User: A proline in a surface helix of the target lies against a cluster of my minibinder's greasy side chains. The target is an N-acetyltransferase domain-containing protein from Acidobacteriaceae.

Target: MMNNDPSQKLMGRFKIEREGQISYLAYEIDGHKSISLLHTKVAPALRSRGIATELAQMAFEYAKENHLKVEIICPFVYHFLNKHPEYKPLVRTSSAYNPAASTNSR

Starting binder: SDFDYDELGEEGFKMLLRMIKIMLPRFLRRPKEDAEIIKDYLESLKEMIKKTKDPKRKKELEKAFKENEKAYREYERRQQ

Backbone model:
């Protein structure tokens, strides 16, 4: 079950509940201008099912809908962005990710 | 799909090291109401280090985590 309202503020988690197990992507919203994607945790029993990808997609869609710039702190989110370059314009150029880095279609 | 941290590639691994070395102390200076998420994050870093197979990467991660131990101790004190 996703226990989040897209309008949730400050500190929060995007959540996915499956088979009684909760997986999440923790975030922080700073002053209605940016969202920092901090940490992704997938329930161990549910790994390799694309849940981390779903959480990252939820986060980027939320940022797009709410006009938030994204700061990437979570290494999985960096990996996700490389595979989903359509979200690169949302990411701060001064964050840990540099969108000028090579983008290869696979 | 979940990914194996050993498969990050060189750029991804540099970002992870930078996160630990430069950004982790800033992350740990957050208010105490964030403590549960920060605790989960630190536990995940420890698991990642344990699961890292490349001995050079494992050593670099351990070194970076240890170098931030002072910032972690200060964070814990502020939570009390």
């Amino acid at each position: 079950m996703m226990n989040n309202d897209p309008s949730q503020k400050l500190m929060g988690r995007f959540k996915i509940e499956r088979e009684g197990q909760i997986s999440y992507l923790a975030y922080e919203i700073d002053g209605h201008k940016s969202i920092s994607l901090l940490h992704t945790k997938v329930a161990p029993a549910l790994r390799s099912r694309g849940i981390a990808t779903e959480l990252a997609q939820m986060a980027f869609e939320y940022a797009k809908e709410n006009h938030l710039k994204v700061e990437i702190i979570c290494p999985f989110v960096y990996h996700f962005l490389n595979k989903h370059p359509e979200y690169k314009p949302l990411v701060r150029t001064s964050s840990a990710y540099n969108p000028a880095a090579s983008t290869n279609s696979r | 799909s979940d990914f194996d941290y050993d498969e990050l590639g060189e750029e991804g691994f540099k970002m992870l090291l930078r996160m630990i070395k430069i950004m982790l102390p800033r992350f740990l200076r957050r208010p105490k109401e964030d403590a549960e998420i920060i605790k989960d994050y630190l536990e995940s870093l420890k698991e990642m280090i344990k699961k890292t197979k490349d001995p050079k990467r494992k050593k670099e991660l351990e070194k970076a985590f240890k170098e931030n131990e002072k910032a972690y101790r200060e964070y814990e004190r502020r939570q009390q």

Expert: That is the target's Pro75. Every structure and outcome here is computed, and none is confirmed by experiment. Each step makes binder swaps in the running best and is compared with it.

User: Phe3, in the binder's opening loop, rests on target Pro75 and His79. What does Phe3Tyr do?

Expert: It ranks higher and becomes the running best. Tyr3 lies against target Phe76, while binder Ser44 loses its hydrogen bond to target His39. The ring, now with a polar tip, may sit better at this edge.

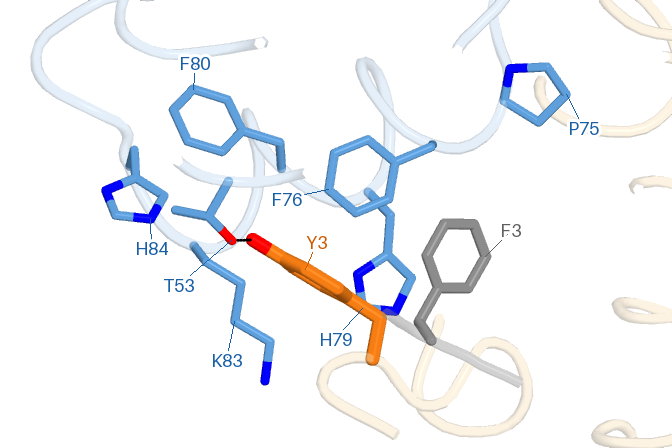
Phe3Tyr near target Pro75, Phe76 and His79, with the old side chain gray, the new orange and the target blue. Dashes in these pictures mark polar contacts in a single prediction; the description keeps to bonds found in a majority of the models.

User: What about Tyr3Gln, Met15Phe, Asp34Val and Glu47Gln? Tyr3 meets target Phe76, and Met15 in helix 1 meets target Tyr78. In helix 2, Asp34 grazes target Met11 and Glu47 pairs with target Arg47.

Expert: The set scores below the running best, with no reliable placement of the binder. Losing a ring and a salt bridge could both contribute.

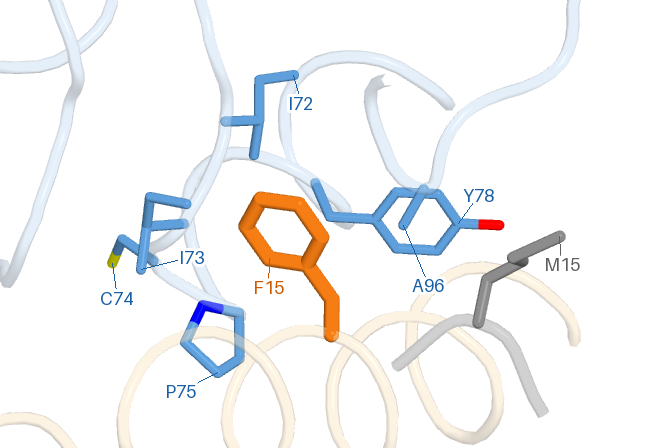
Met15Phe overlaid on the earlier pose, near target Ile73, Pro75 and Tyr78.

User: And Asp2Glu, Met19Ile, Lys63Glu and Asn68Ile? Asp2 brushes the target around Ser48, and Met19 in helix 1 touches target Ile73 and Pro75. The others, in helix 3, lack steady contacts.

Expert: These are predicted to stabilize the complex greatly, and all are kept. Ile19 nestles against target Ile72, Ile73 and Tyr78, while Glu2 still only brushes target Ser48. Binder Tyr5 gains hydrogen bonds to the backbone of target Pro75 and Phe76, and binder Gly12's backbone bonds to target Tyr78. Branched isoleucine plausibly fits this hydrophobic patch better, though it isn't tested alone.

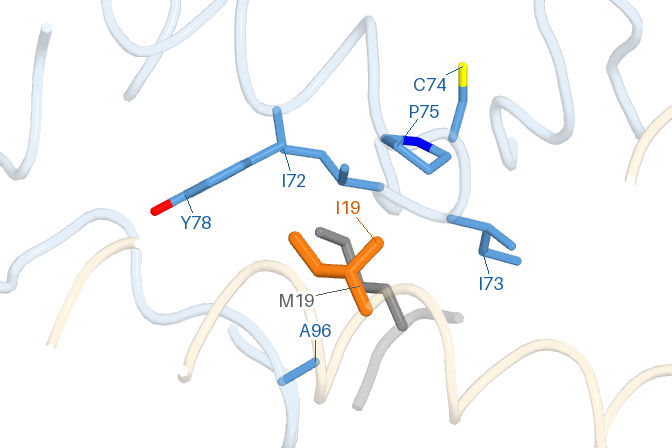
Met19Ile among target Ile72, Ile73 and Tyr78.

User: Tyr3 now leans on target His79. How does Tyr3Ser fare?

Expert: It ranks lower. Ser3 touches target Phe76 and His79, but binder Leu8 leaves target Tyr78. A larger ring may help hold this loop in place.

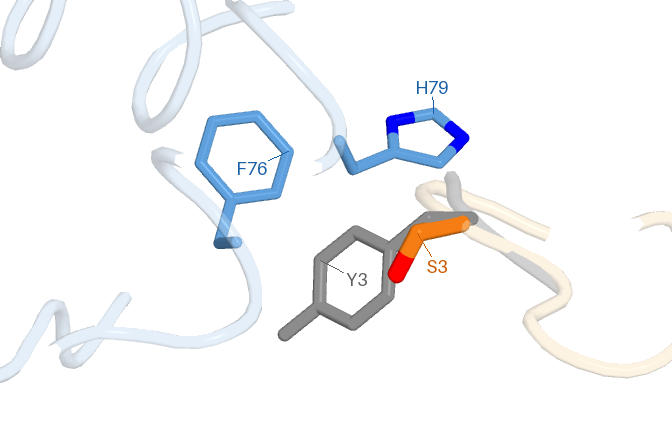
Tyr3Ser beside target Phe76 and His79.

User: Consider Tyr5Asp, Gly12Met, Arg18Lys and Glu33Leu. Tyr5 and Gly12 make those hydrogen bonds, Arg18 in helix 1 touches target Ala96, and Glu33 in helix 2 skims target Met11.

Expert: The prediction is strongly deleterious. The binder shifts, Asp5 and Lys18 have no lasting contacts, and Met12 and Leu33 only graze the target. Removing the tyrosine or crowding the glycine's close approach to target Tyr78 could be responsible.

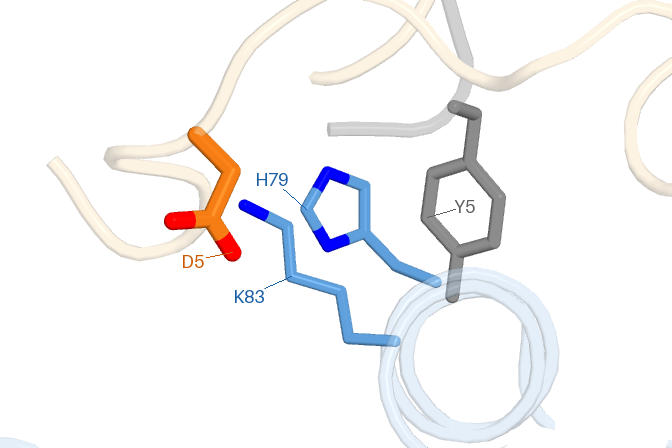
Tyr5Asp near target His79 and Lys83, with the old binder overlaid on the new pose.

User: What of Leu8Lys, Gly12Leu, Ile19Met and Asp40Val? Loop residue Leu8, Gly12 and Ile19 all contact target Tyr78. Asp40, in helix 2, hydrogen-bonds to target Tyr24 and pairs with target Lys41.

Expert: This scores far below the running best and yields no trustworthy pose. Hydrophobic packing and a polar anchor change together, so the cause stays open.

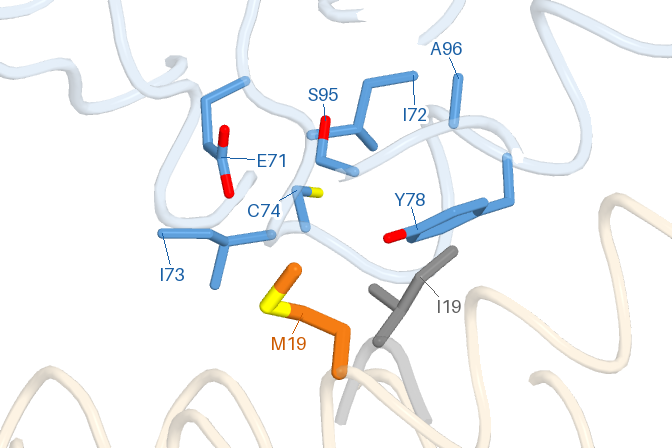
Ile19Met near target Ile72, Ile73 and Tyr78.

User: Leu16, in helix 1, sits against target Pro75 and Tyr78. What happens with Leu16Phe?

Expert: It is predicted to destabilize the complex substantially. Phe16 keeps only Pro75, binder Ile22 leaves target Ile73 and Ala96, and binder Tyr5 loses its bond to target Phe76. The ring probably fits poorly enough to disturb its neighbors.

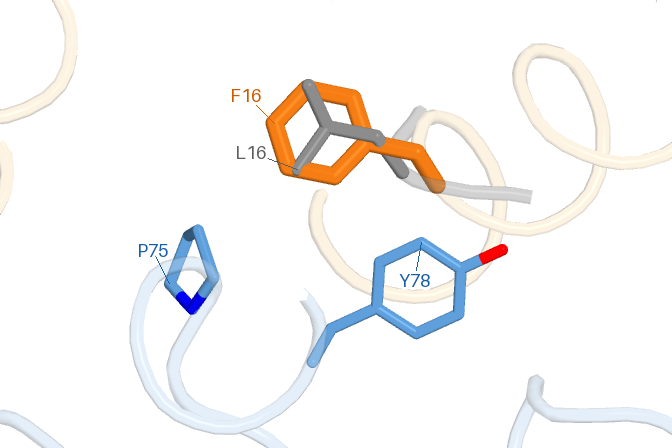
Leu16Phe against target Pro75 and Tyr78.

User: How about Leu8Asp, Asp34Phe, Ile37His and Asp40Trp? Leu8 rests on target Tyr78. Along helix 2, Asp34 grazes target Met11 and Leu38, Ile37 covers target Ala26, and Asp40 holds target Tyr24 and Lys41.

Expert: They rank much lower, and no dependable pose emerges. Bulky rings facing the target's strands may be hard to accommodate, and the charge pairing with target Lys41 is removed.

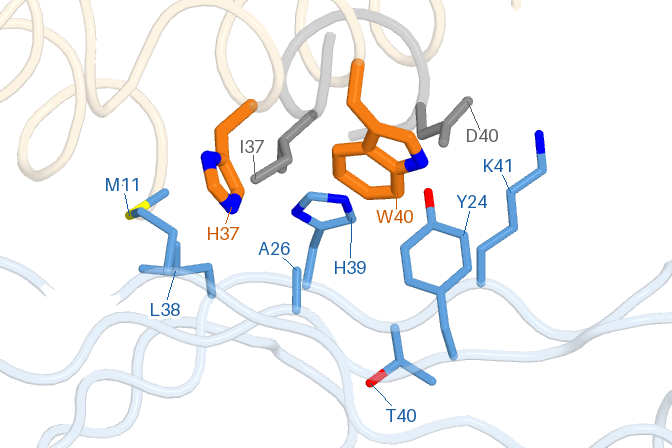
Ile37His and Asp40Trp near target Tyr24, Ala26 and Lys41.

User: And Met23Ala, Asp34Ser, Ile38Met and Lys50Glu? Met23, in helix 1, lightly touches target Leu38 and Ile73. Asp34 is similarly peripheral, and the other two, in helix 2, have no steady target partner.

Expert: The combination is predicted to be beneficial and becomes the running best. The new residues hardly touch the target. However, binder Tyr41 gains a hydrogen bond to target Ile73's backbone, binder Glu33 settles on target Met11, and binder Arg26 trades target Glu28 for Glu71. Smaller side chains may let the helices settle, but no swap can be singled out.

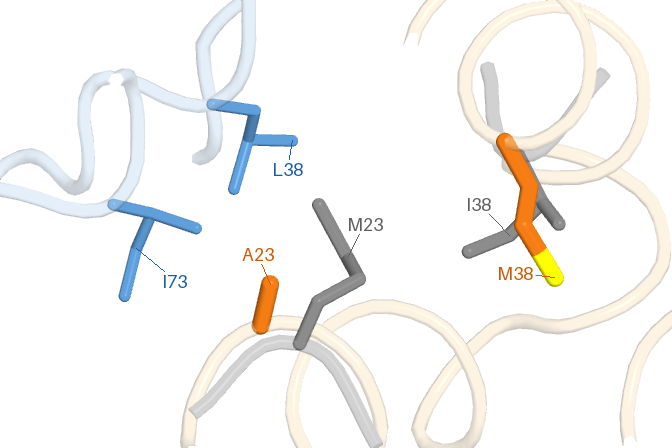
Met23Ala and Ile38Met near target Leu38 and Ile73.

User: What about Arg30Ser, Glu67Lys, Glu69Asp and Glu76Leu? Arg30, in the loop after helix 1, touches target Lys9 and Met11 and pairs with target Glu28. The rest, in helix 3, make no stable contact.

Expert: The prediction is neutral, so the running best stays. Ser30 hydrogen-bonds to target Glu28, and binder Arg29 takes over the salt bridge, which probably compensates.

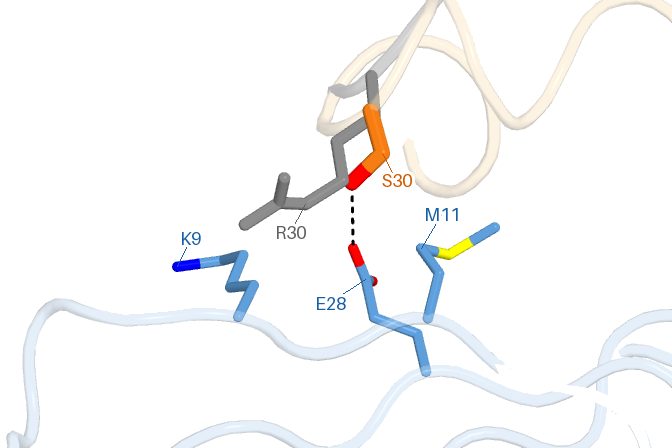
Arg30Ser near target Lys9, Met11 and Glu28.

User: Take Leu16Tyr, Ile20Val, Glu33Asp and Asp40Ala. Leu16 and its helix neighbor Ile20 share target Pro75, Glu33 touches target Met11, and Asp40 engages target Tyr24, His39 and Lys41.

Expert: That ranks far lower. Tyr16 loses target Tyr78, as phenylalanine does, again suggesting a ring fits badly. Val20 and Asp33 largely fall out of reach, and Ala40 merely touches target His39.

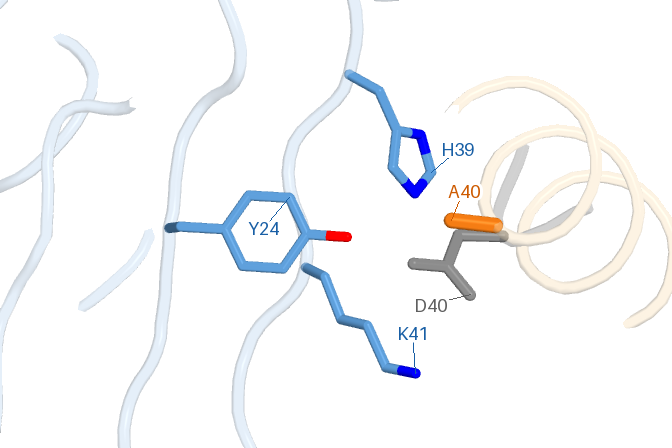
Asp40Ala near target Tyr24, His39 and Lys41.

User: How do Glu2Asn, Ile19Ala, Phe27Trp and Tyr41Val fare? Glu2 bonds to target Ser48's backbone, Ile19 fills its patch, and Phe27 in helix 1 skims target Leu38. Tyr41, in helix 2, spans target His39, Ile73 and Pro75.

Expert: They are predicted to destabilize the complex severely. The binder moves, taking Asn2 to target His39 and Lys41, and Trp27 makes only glancing contacts. Ala19 loses target Ile72 and Tyr78, while Val41 retains only target His39. Shrinking those two likely leaves the center underfilled.

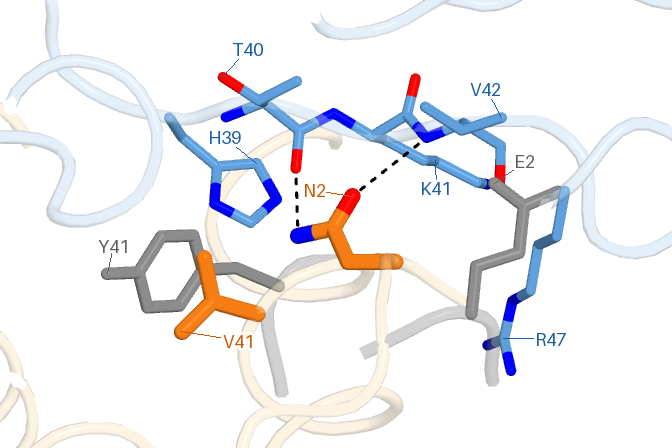
Glu2Asn and Tyr41Val near target His39, Lys41 and Arg47, with the old binder overlaid on the new pose.

User: Suppose Glu2Asp, Tyr3Phe, Ile19Met and Ser34Asp restore starting residues. The current ones touch target Ser48, Phe76, the Ile73 patch and, faintly, Met11, respectively.

Expert: The design scores well below the running best. Asp2 disengages, Phe3 moves to target His79, Met19 loses target Ile73, and Asp34 still grazes target Met11. This fits the earlier gains without apportioning them.

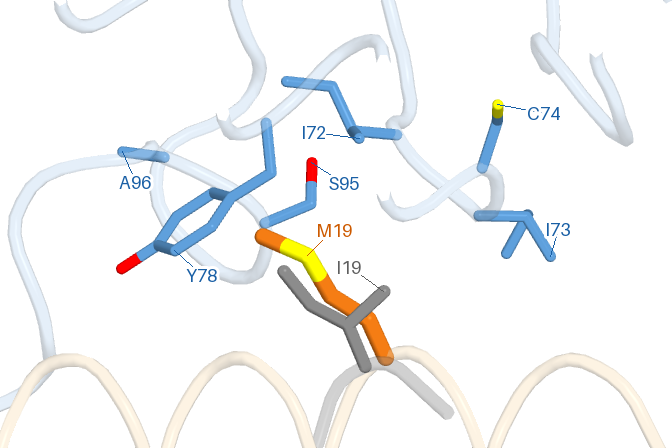
Ile19Met beside target Ile72, Ile73 and Tyr78.

User: What about Gly12Glu, Leu16Pro, Ile19Met and Asp40Glu? The first three line helix 1 against target Tyr78, and Asp40 holds target Tyr24 and Lys41.

Expert: Together they are predicted to be highly deleterious. In a shifted pose, Glu12 loses the backbone bond, Met19 slides to target Glu71 and Ile73, and Glu40 pairs with target Arg13. Pro16 keeps leucine's partners but may distort the helix.

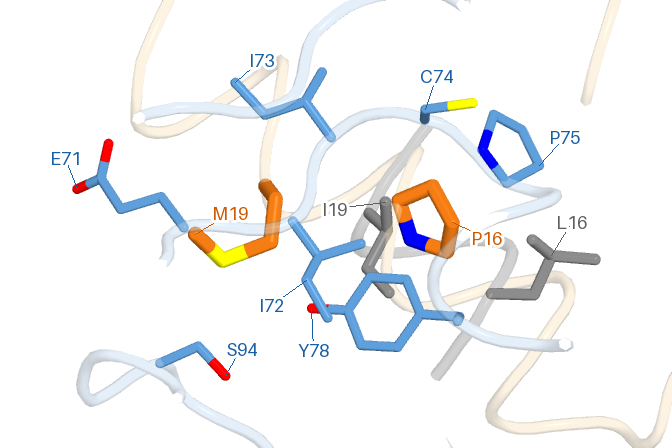
Ile19Met and Leu16Pro near target Ile73, Pro75 and Tyr78.

User: And Glu7Asp, Leu8Ala, Ile19Leu and Asp40Glu? Loop residue Glu7 has no steady partner, Leu8 and Ile19 touch target Tyr78, and Asp40 pairs with target Lys41.

Expert: These rank much lower. Leu19 keeps isoleucine's partners, but Ala8 loses contact, and Glu40 holds target Tyr24 without Lys41. The hydrogen bonds from binder Gly12 and Tyr41 also vanish. Side-chain length and shape seem to matter even when chemistry is conserved.

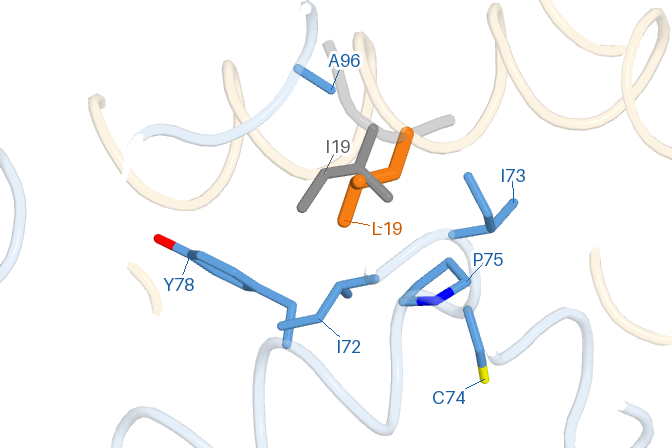
Ile19Leu among target Ile72, Ile73 and Tyr78.

User: What do Glu33Arg, Glu36Asp, Asp40Arg and Tyr41Val do to helix 2? The current residues meet target Met11, Arg13, Lys41 and Ile73, respectively, with Glu36 and Asp40 forming salt bridges.

Expert: The variant scores far below the running best and cannot be placed with confidence. The added arginines may repel the target's basic residues, while valine cannot supply tyrosine's hydroxyl.

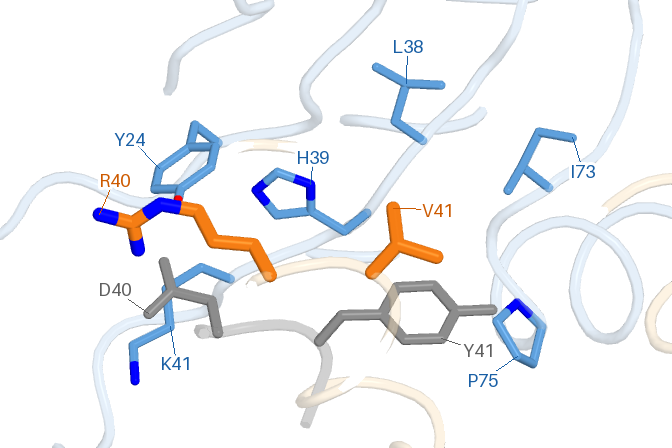
Asp40Arg and Tyr41Val near target Tyr24, His39, Lys41 and Ile73.

User: Which design is best overall, and what does this target want?

Expert: The best carries Phe3Tyr and the sets containing Met19Ile and Met23Ala. It ranks far above the start, with a confidently predicted interface.

Best binder: SEYDYDELGEEGFKMLLRIIKIALPRFLRRPKESAEIMKDYLESLKEMIEKTKDPKRKKELEEAFKEIEKAYREYERRQQ

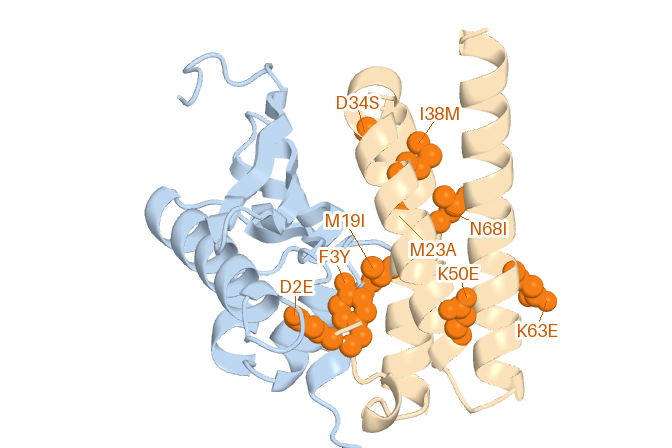
The whole final complex, with the target pale blue, the binder pale orange and side chains that differ from the start as orange spheres.

The predictions favor closely fitted hydrophobic packing on target Ile72, Ile73, Pro75 and Tyr78, supplied by binder Leu8, Met15, Leu16, Ile19 and Ile20, with little Gly12 allowing a close approach. They favor binder tyrosines at 3 and 5 around target Pro75 and Phe76, and at 41 to reach target Ile73's backbone. Acidic binder Glu36, Asp40 and Glu47 complement target Arg13, Lys41 and Arg47, while binder Arg26 meets target Glu71. Binder Arg30 appears replaceable.

The predictions argue against a ring at binder position 16 and serine at 3, both tested singly. Enlarging Gly12, shrinking Tyr41, and replacing Ile19 or Asp40 also look unfavorable, though that evidence comes only from combined swaps.